The target is a macro domain-containing protein from Porphyromonas.

Target sequence: MTARQLPNGWQQLSDRSDSQYTPECISVLQENEIFIFGSNLLGRHMGGAARTAHRVFNAEMGVFEGLTGQAYALPTLDKDMHPVTPEALRASFHRLLLFVLDHSKLTFYLTEVGCGIAGWPIEDVRDLLWKAVRELSEEAYELRAMPTNLLIPKRFSKS

Starting minibinder: MTLEEIIEELEKTYPDDLVFALQRMSAIKFPDTPLDEVLAAFLKDPSEELIKAAEELLKKGGQ

Here is the predicted structure of the unmutated complex.
Amino acid sequence: MTARQLPNGWQQLSDRSDSQYTPECISVLQENEIFIFGSNLLGRHMGGAARTAHRVFNAEMGVFEGLTGQAYALPTLDKDMHPVTPEALRASFHRLLLFVLDHSKLTFYLTEVGCGIAGWPIEDVRDLLWKAVRELSEEAYELRAMPTNLLIPKRFSKS
Amino acid sequence: MTLEEIIEELEKTYPDDLVFALQRMSAIKFPDTPLDEVLAAFLKDPSEELIKAAEELLKKGGQ
Repeated sequence: MTARQLPNGWQQLSDRSDSQYTPECISVLQENEIFIFGSNLLGRHMGGAARTAHRVFNAEMGVFEGLTGQAYALPTLDKDMHPVTPEALRASFHRLLLFVLDHSKLTFYLTEVGCGIAGWPIEDVRDLLWKAVRELSEEAYELRAMPTNLLIPKRFSKS
Repeated sequence: MTLEEIIEELEKTYPDDLVFALQRMSAIKFPDTPLDEVLAAFLKDPSEELIKAAEELLKKGGQ
């Protein structure tokens, strides 16, 4: 066991195979699997991954953040369809990471939240995710680790 | 009309993903105007330029 440098519940990405990253298309999930999608602050889940979350994974309309059905809403656009602030997105990632760590029997699949119609650059979203990791654990950040039960897009694993 | 009612009305004419892209493109092109005002005007007088911009946004970001 080499976990003396990593807190419990974290895994280095270098230990993951290609199958341990979020697939490009998710149409079916097992009962313990959760679809993380980008939302707007009105909770109108009408396009992109949010439409899938609502129609397939039972995300509740009006709920803009957190777990409903088999889907976790992560806000990337405000109620006026403008990008949320980078600080707000980072804070939402922070809350997500805490939730994931607190629910170790669930497996979470993070999509490329905000990088579609919302228009967030991949690099910006990726960097905010890793900033939130650093806030929780400097060691996890330094070792490029994620919660064991959180899969991320391949494009979010690189710096 | 509320924003929700306007969106429901648009969905009678346009696909759901295009209506979502219209919302986002309206925010981009008219950042100082409330979204419900922009879309209410669009309901009354649809803009071909806004539709095309929204379609391009879908191709870029929704694929």

All structures and effects described here come from computer modelling, and none has been checked by experiment.

## Candidate 1

D16K/D17Y/F20Y/L35A changes the starting binder, our first baseline. Its Asp16 forms a salt bridge with target Arg51, and Asp17 grazes target Met46. Phe20 packs against the target's Met46, Gly47, Met81 and Ile117, and Leu35 against Met81.

When you put these replacements in, predicted affinity falls, and no reliable pose emerges. Lysine facing an arginine could contribute, but no single change can be blamed.

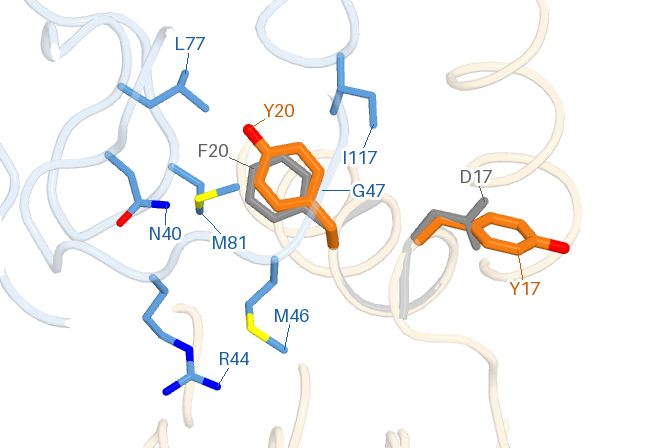
F20Y and D17Y overlaid on the earlier pose near target Met46, Met81 and Ile117, with old side chains gray, new ones orange and target residues blue. Here and below, any dashes link polar atoms that lie close in one sampled model; the text counts only contacts that most of the models share.

## Candidate 2

D16N/F20I/R24V/L57F revisits binder Asp16 and Phe20. It also replaces Arg24, which lies against target Leu77, Met81 and Ile117 and hydrogen-bonds to the Met81 and Ala118 backbone, and Leu57, which rests on Ile117.

Once these are made, the binder is expected to grip more loosely than the baseline. The pose is uncertain, though valine clearly cannot supply arginine's reach or side-chain hydrogen bonds.

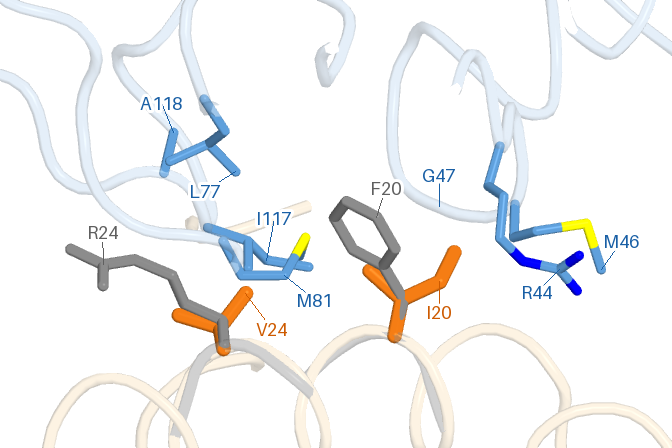
R24V and F20I overlaid on the earlier pose near target Met46, Met81 and Ala118.

## Candidate 3

I7W/D16L/Q23W/A27V alters the binder's Ile7, which sits against target Arg44, the salt-bridging Asp16, and Gln23 and Ala27, both on target Met81.

The set seems to hurt predicted binding. The model cannot place the binder convincingly, so crowding by the larger side chains is only a guess.

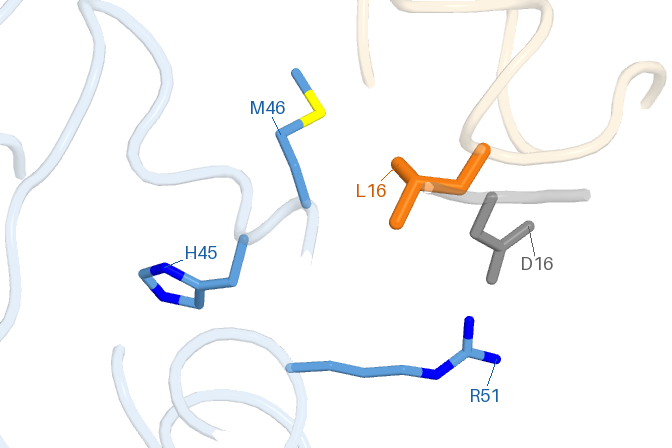
D16L beside target His45, Met46 and Arg51.

## Candidate 4

T33K/L58M changes binder Thr33, a loop residue with no lasting target contact, and Leu58 in helix 4, which brushes target Ile117.

If the pair is introduced, the predicted verdict is improvement, and this becomes the baseline. Neither new side chain holds a steady contact. Instead, the binder's terminal Gln63 settles against target Cys25 and Ile26, hydrogen-bonding to the latter's backbone. Any benefit looks indirect.

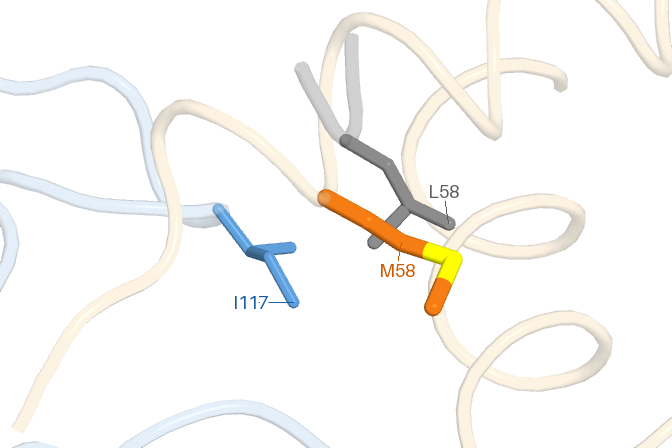
L58M near target Ile117.

## Candidate 5

In D16I/R24Q/L57F/G61A, binder Asp16 starts out contacting target Met46 and Arg51, and Arg24 bonds to the backbone of target Met81, Ile117 and Ala118. Leu57 lies on Ile117, while Gly61 skims Gly116 and Ile117.

With these in place, predicted affinity roughly holds, and the baseline stays. The pose shifts: Ile16 keeps only Met46, Gln24 keeps only packing on Met81, and Phe57 hardly reaches Ile117. New contacts from binder Leu3 to target Leu42 and Lys79, plus a salt bridge from binder Glu4 to Lys79, may offset those losses.

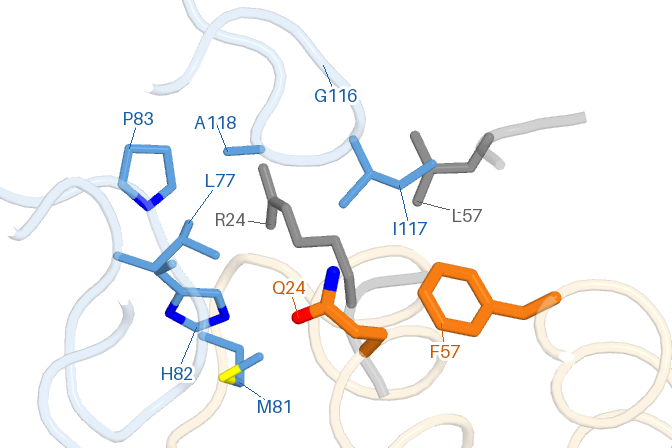
R24Q and L57F near target Met81, Ile117 and Ala118.

## Candidate 6

K60D reverses a charge in helix 4, where binder Lys60 lightly touches target Cys115, Gly116 and Gly119.

The modelled grip is looser than the baseline's, with no dependable pose. Such faint contacts explain little, though aspartate's poor fit in helices might matter.

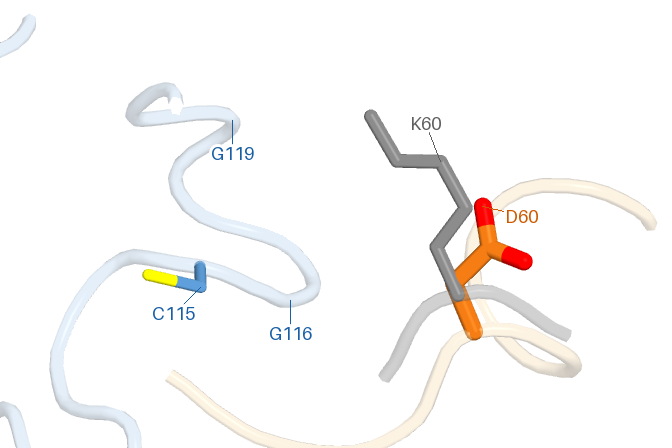
K60D near target Cys115, Gly116 and Gly119.

## Candidate 7

E11D/G61S shortens binder Glu11, which grazes target Met46, and adds a side chain at Gly61, next to target Gly116 and Ile117.

This pair appears to hurt binding in the model. The pose is again unresolved, leaving the cause unclear.

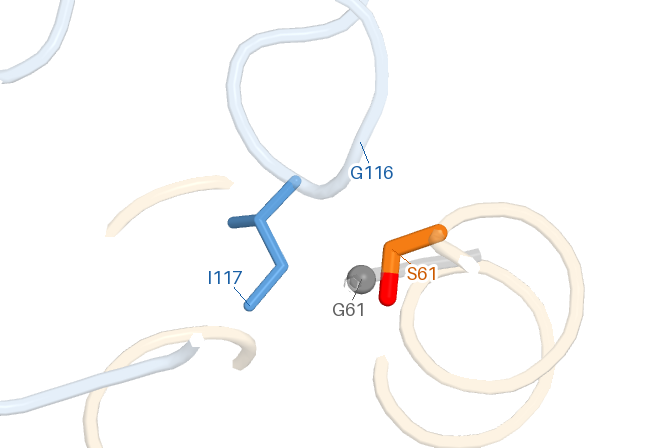
G61S near target Gly116 and Ile117.

## Candidate 8

Q23M replaces a polar helix 2 residue of the binder that packs against target Met81.

The predicted verdict is a large improvement, making this the baseline. Met23 reaches both Met46 and Met81 of the target, and a flexible, nonpolar side chain plausibly suits those greasy neighbours better than an amide does. Binder Leu3 gains target Leu42, while Ile7 and Glu11 gain Met46. Arg24 loses its packing on Met81, and Gln63 loses Cys25 and its hydrogen bond to Ile26.

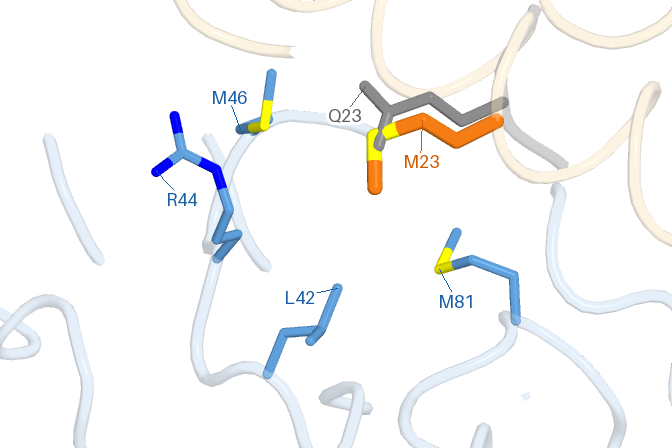
Q23M with target Met46 and Met81.

## Candidate 9

L3V/E11Y changes helix 1. Binder Leu3 rests on target Leu42, and Glu11 now pairs with target Arg44 while lying against Met46.

Put these in and predicted affinity falls sharply. Val3 scarcely reaches Leu42, and Tyr11 keeps Met46 without the salt bridge. Binder Ile7 and Val19 also lose Met46. Despite gains elsewhere, helix 1 probably sits less well.

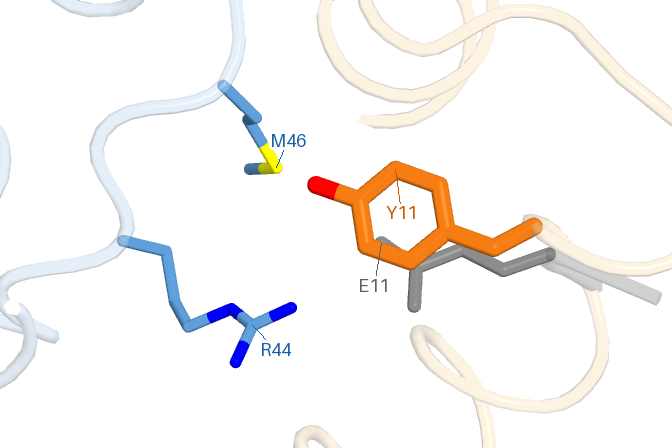
E11Y beside target Arg44 and Met46.

## Candidate 10

L3E/F20Y/L57E adds polar groups at three nonpolar binder sites: Leu3 on target Leu42, Leu57 on target Ile117, and Phe20 among Met46, Gly47, Met81 and Ile117.

The binder is now expected to hold on more loosely than the baseline. All three keep their partners, but Glu3 comes close to the like charge of target Asp80. That repulsion, or the cost of shielding polar groups from water, could be responsible.

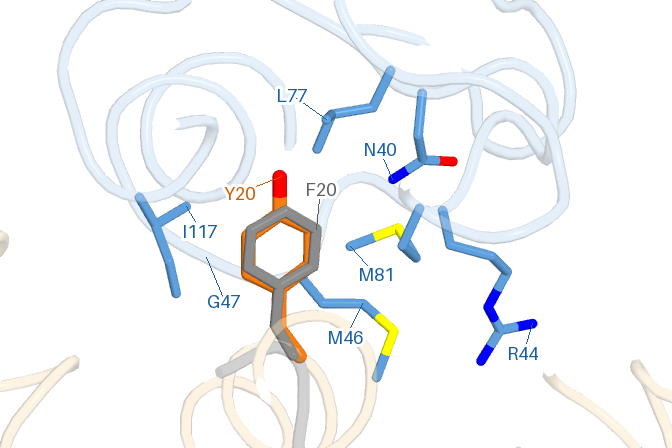
F20Y among target Met46, Gly47, Met81 and Ile117.

## Candidate 11

L57W enlarges the binder's helix 4 contact with target Ile117.

This seems to hurt predicted binding badly. Trp57 still lies on Ile117, but binder Ile7 and Glu11 lose target Met46, and Asp16 stops packing against Arg51. The bulky ring may nudge the whole binder, at a cost that new contacts with target Asp80 and Met81 don't repay.

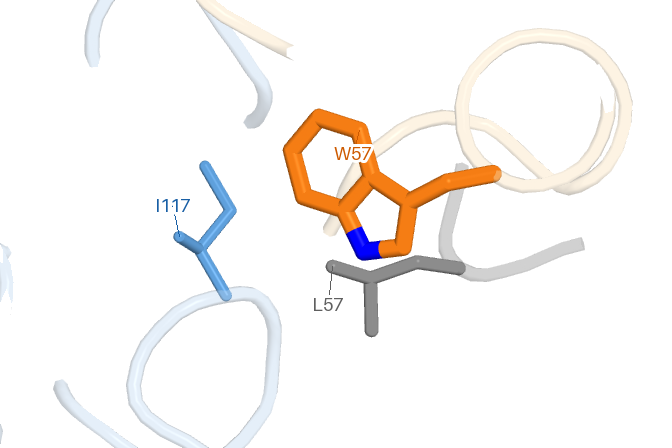
L57W against target Ile117.

## Candidate 12

D16L/D17R removes two binder acids. Asp16 now forms salt bridges with target Arg51 and Arg55 and packs against Met46 and Arg51, while Asp17 brushes Met46, Gly47 and Arg51.

The computed verdict is severe impairment, with no trustworthy pose. Swapping negative charge for positive beside the target's arginines is a plausible cause.

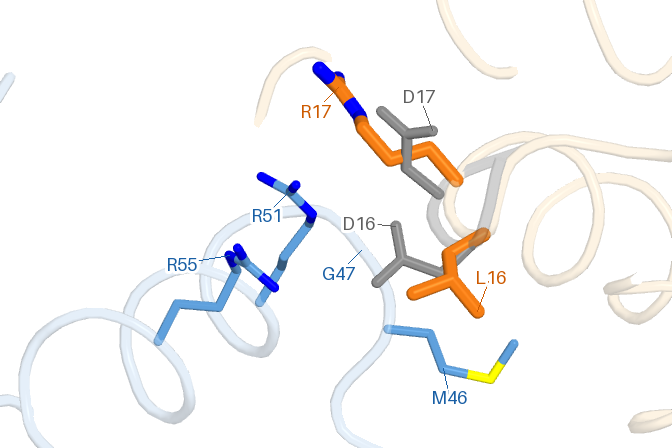
D16L and D17R near target Met46, Arg51 and Arg55.

## Candidate 13

F20I/L22I/M58L/K60E trims the binder's Phe20, still against target Met46, Gly47, Met81 and Ile117. Met58 only grazes Ile117, and Leu22 and Lys60 have no stable target partner.

With all four in, predicted affinity rises, and this becomes the baseline. Ile20 contacts just Met46 and Met81, and binder Arg24 regains its packing on Met81. Ile22 and Glu60 stay clear of the target, and the restored Leu58 barely meets it. The smaller residue at 20 may let helix 2 settle better, though this candidate can't separate the effects.

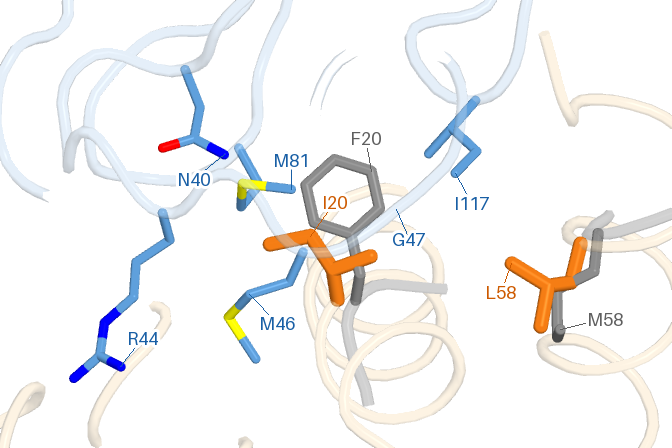
F20I and M58L near target Met46, Met81 and Ile117.

## Candidate 14

E4D/E11L/D16G alters three salt-bridging binder residues. Glu4 and Glu11 pair with target Arg44, and Asp16 with Arg51 and Arg55. Glu11 and Asp16 also touch Met46.

Once these are made, the predicted grip is tighter, so they carry forward as the baseline. Asp4 keeps Arg44, and binder Glu8 picks up a salt bridge to it. Leu11 packs against Met46, Gly16 only skims it, and Ile20 loses Met81. Leucine may suit Met46 better while Glu8 takes over the charge pairing. The Asp16 bridges look dispensable here.

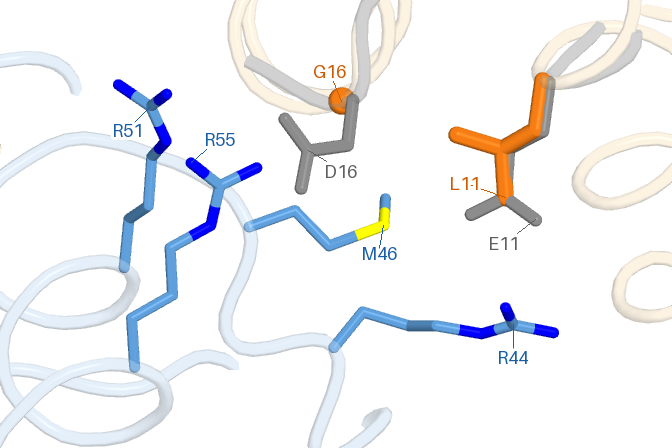
D16G and E11L near target Arg44, Met46, Arg51 and Arg55.

## Candidate 15

G16D/M23L/A27V/Q63F changes binder Gly16, just touching target Met46, and Met23 and Ala27, both on target Met81. Gln63 has no persistent contact at this point.

The combination seems to hurt modelled binding. Yet Asp16 recovers Arg51 and Arg55, Leu23 keeps Met81, Val27 adds target His82, and Phe63 finds target Gly48. Binder Arg24 loses its packing on Met81, so branched side chains may fit that spot poorly.

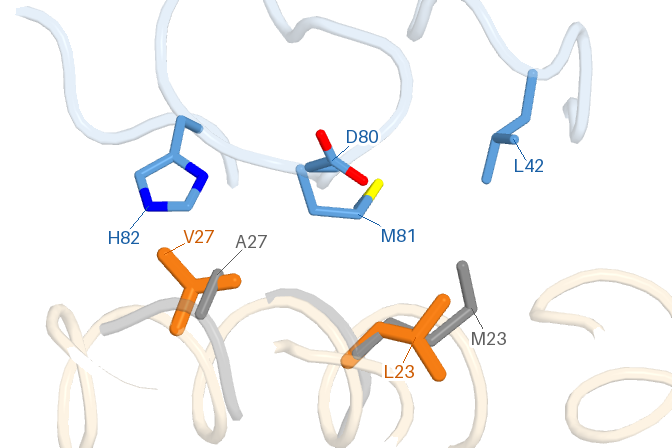
A27V and M23L near target Met81 and His82.

## Candidate 16

G62H adds a side chain in the binder's tail, where Gly62 makes no regular target contact.

The predicted verdict is essentially no change, and the baseline stays. His62 brushes target Gly48, Ala49 and Ile117, binder Asp17 pairs with Arg51, and Ile20 reaches Ile117. Glancing contacts from a presumably mobile tail may be worth little.

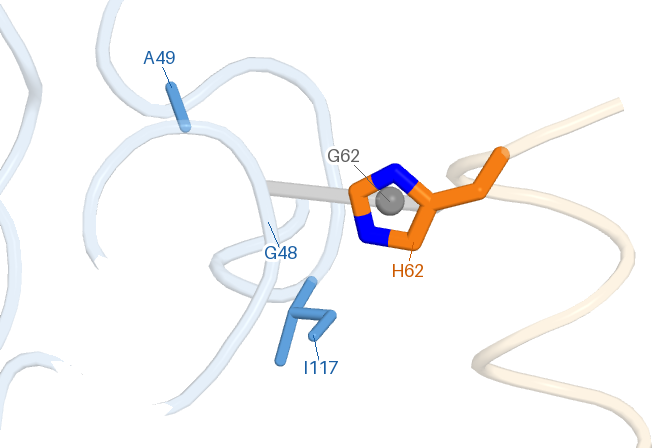
G62H near target Gly48, Ala49 and Ile117.

## Candidate 17

I7W/G62Y puts aromatic rings at binder Ile7, which lies along target Arg44, and the uninvolved Gly62.

When you add both, predicted affinity drops steeply. Trp7 contacts Arg44 and Met46, binder Val19 loses Met46, and Tyr62 only grazes target Gly48 and Gly116. Since histidine is tolerated at 62, crowding by Trp7 is the likelier explanation, though untested alone.

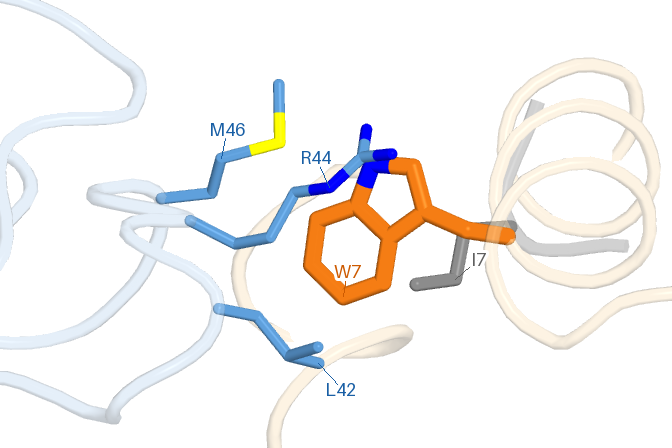
I7W near target Leu42, Arg44 and Met46.

## Candidate 18

I20F restores the binder's original residue in place of Ile20, which now packs only against target Met46.

The binder is predicted to grip more loosely than the baseline, even though Phe20 recovers Gly47, Met81 and Ile117. This lone replacement supports isoleucine as part of candidate 13's gain. The contacts don't show why, but the ring may be a strained fit.

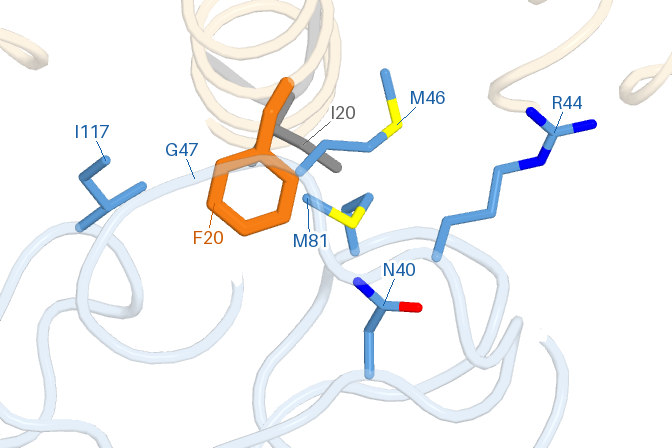
I20F among target Met46, Gly47, Met81 and Ile117.

## What the target wants

The best design is candidate 14, which carries E4D/E11L/D16G/F20I/L22I/Q23M/T33K/K60E. It has a confidently modelled interface and is predicted to bind far better than the start.

Final sequence: MTLDEIIEELLKTYPGDLVIAIMRMSAIKFPDKPLDEVLAAFLKDPSEELIKAAEELLKEGGQ

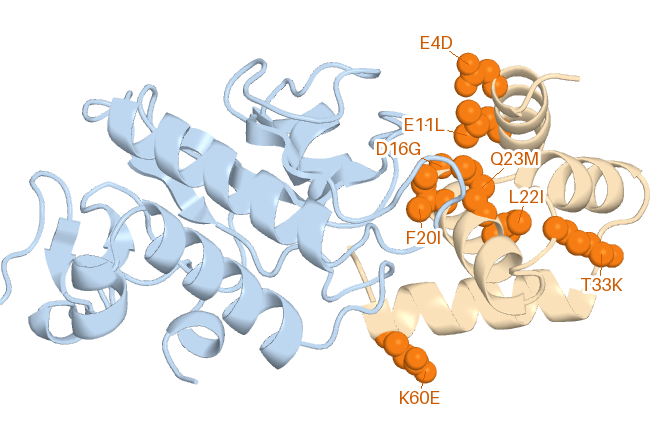
The final complex, with the target pale blue, the binder pale orange and side chains that differ from the start as orange spheres.

The predictions favor moderately sized nonpolar side chains around the target's two exposed methionines. Binder Leu11, Val19 and Ile20 cover Met46, backed by a backbone hydrogen bond from Asp17, while Met23, Ala27 and Leu35 cover Met81. Methionine over glutamine at 23 and isoleucine over phenylalanine at 20 are the best-supported choices.

Binder Arg24 combines packing with hydrogen bonds to the backbone of target Met81, Ile117 and Ala118, although one shifted pose copes without it. Leucines at 3 and 57 suit target Leu42 and Ile117, and binder Asp4, Ile7 and Glu8 give target Arg44 both acidic partners and a nonpolar surface.

The predictions argue against tryptophan at 57 and aspartate at 60. With less certainty, because these come in combinations, they also disfavor tryptophan at 7, an acid near target Asp80, and positive charge facing target Arg51. Extra contacts alone are a poor guide, since several candidates gain them and still lose predicted affinity.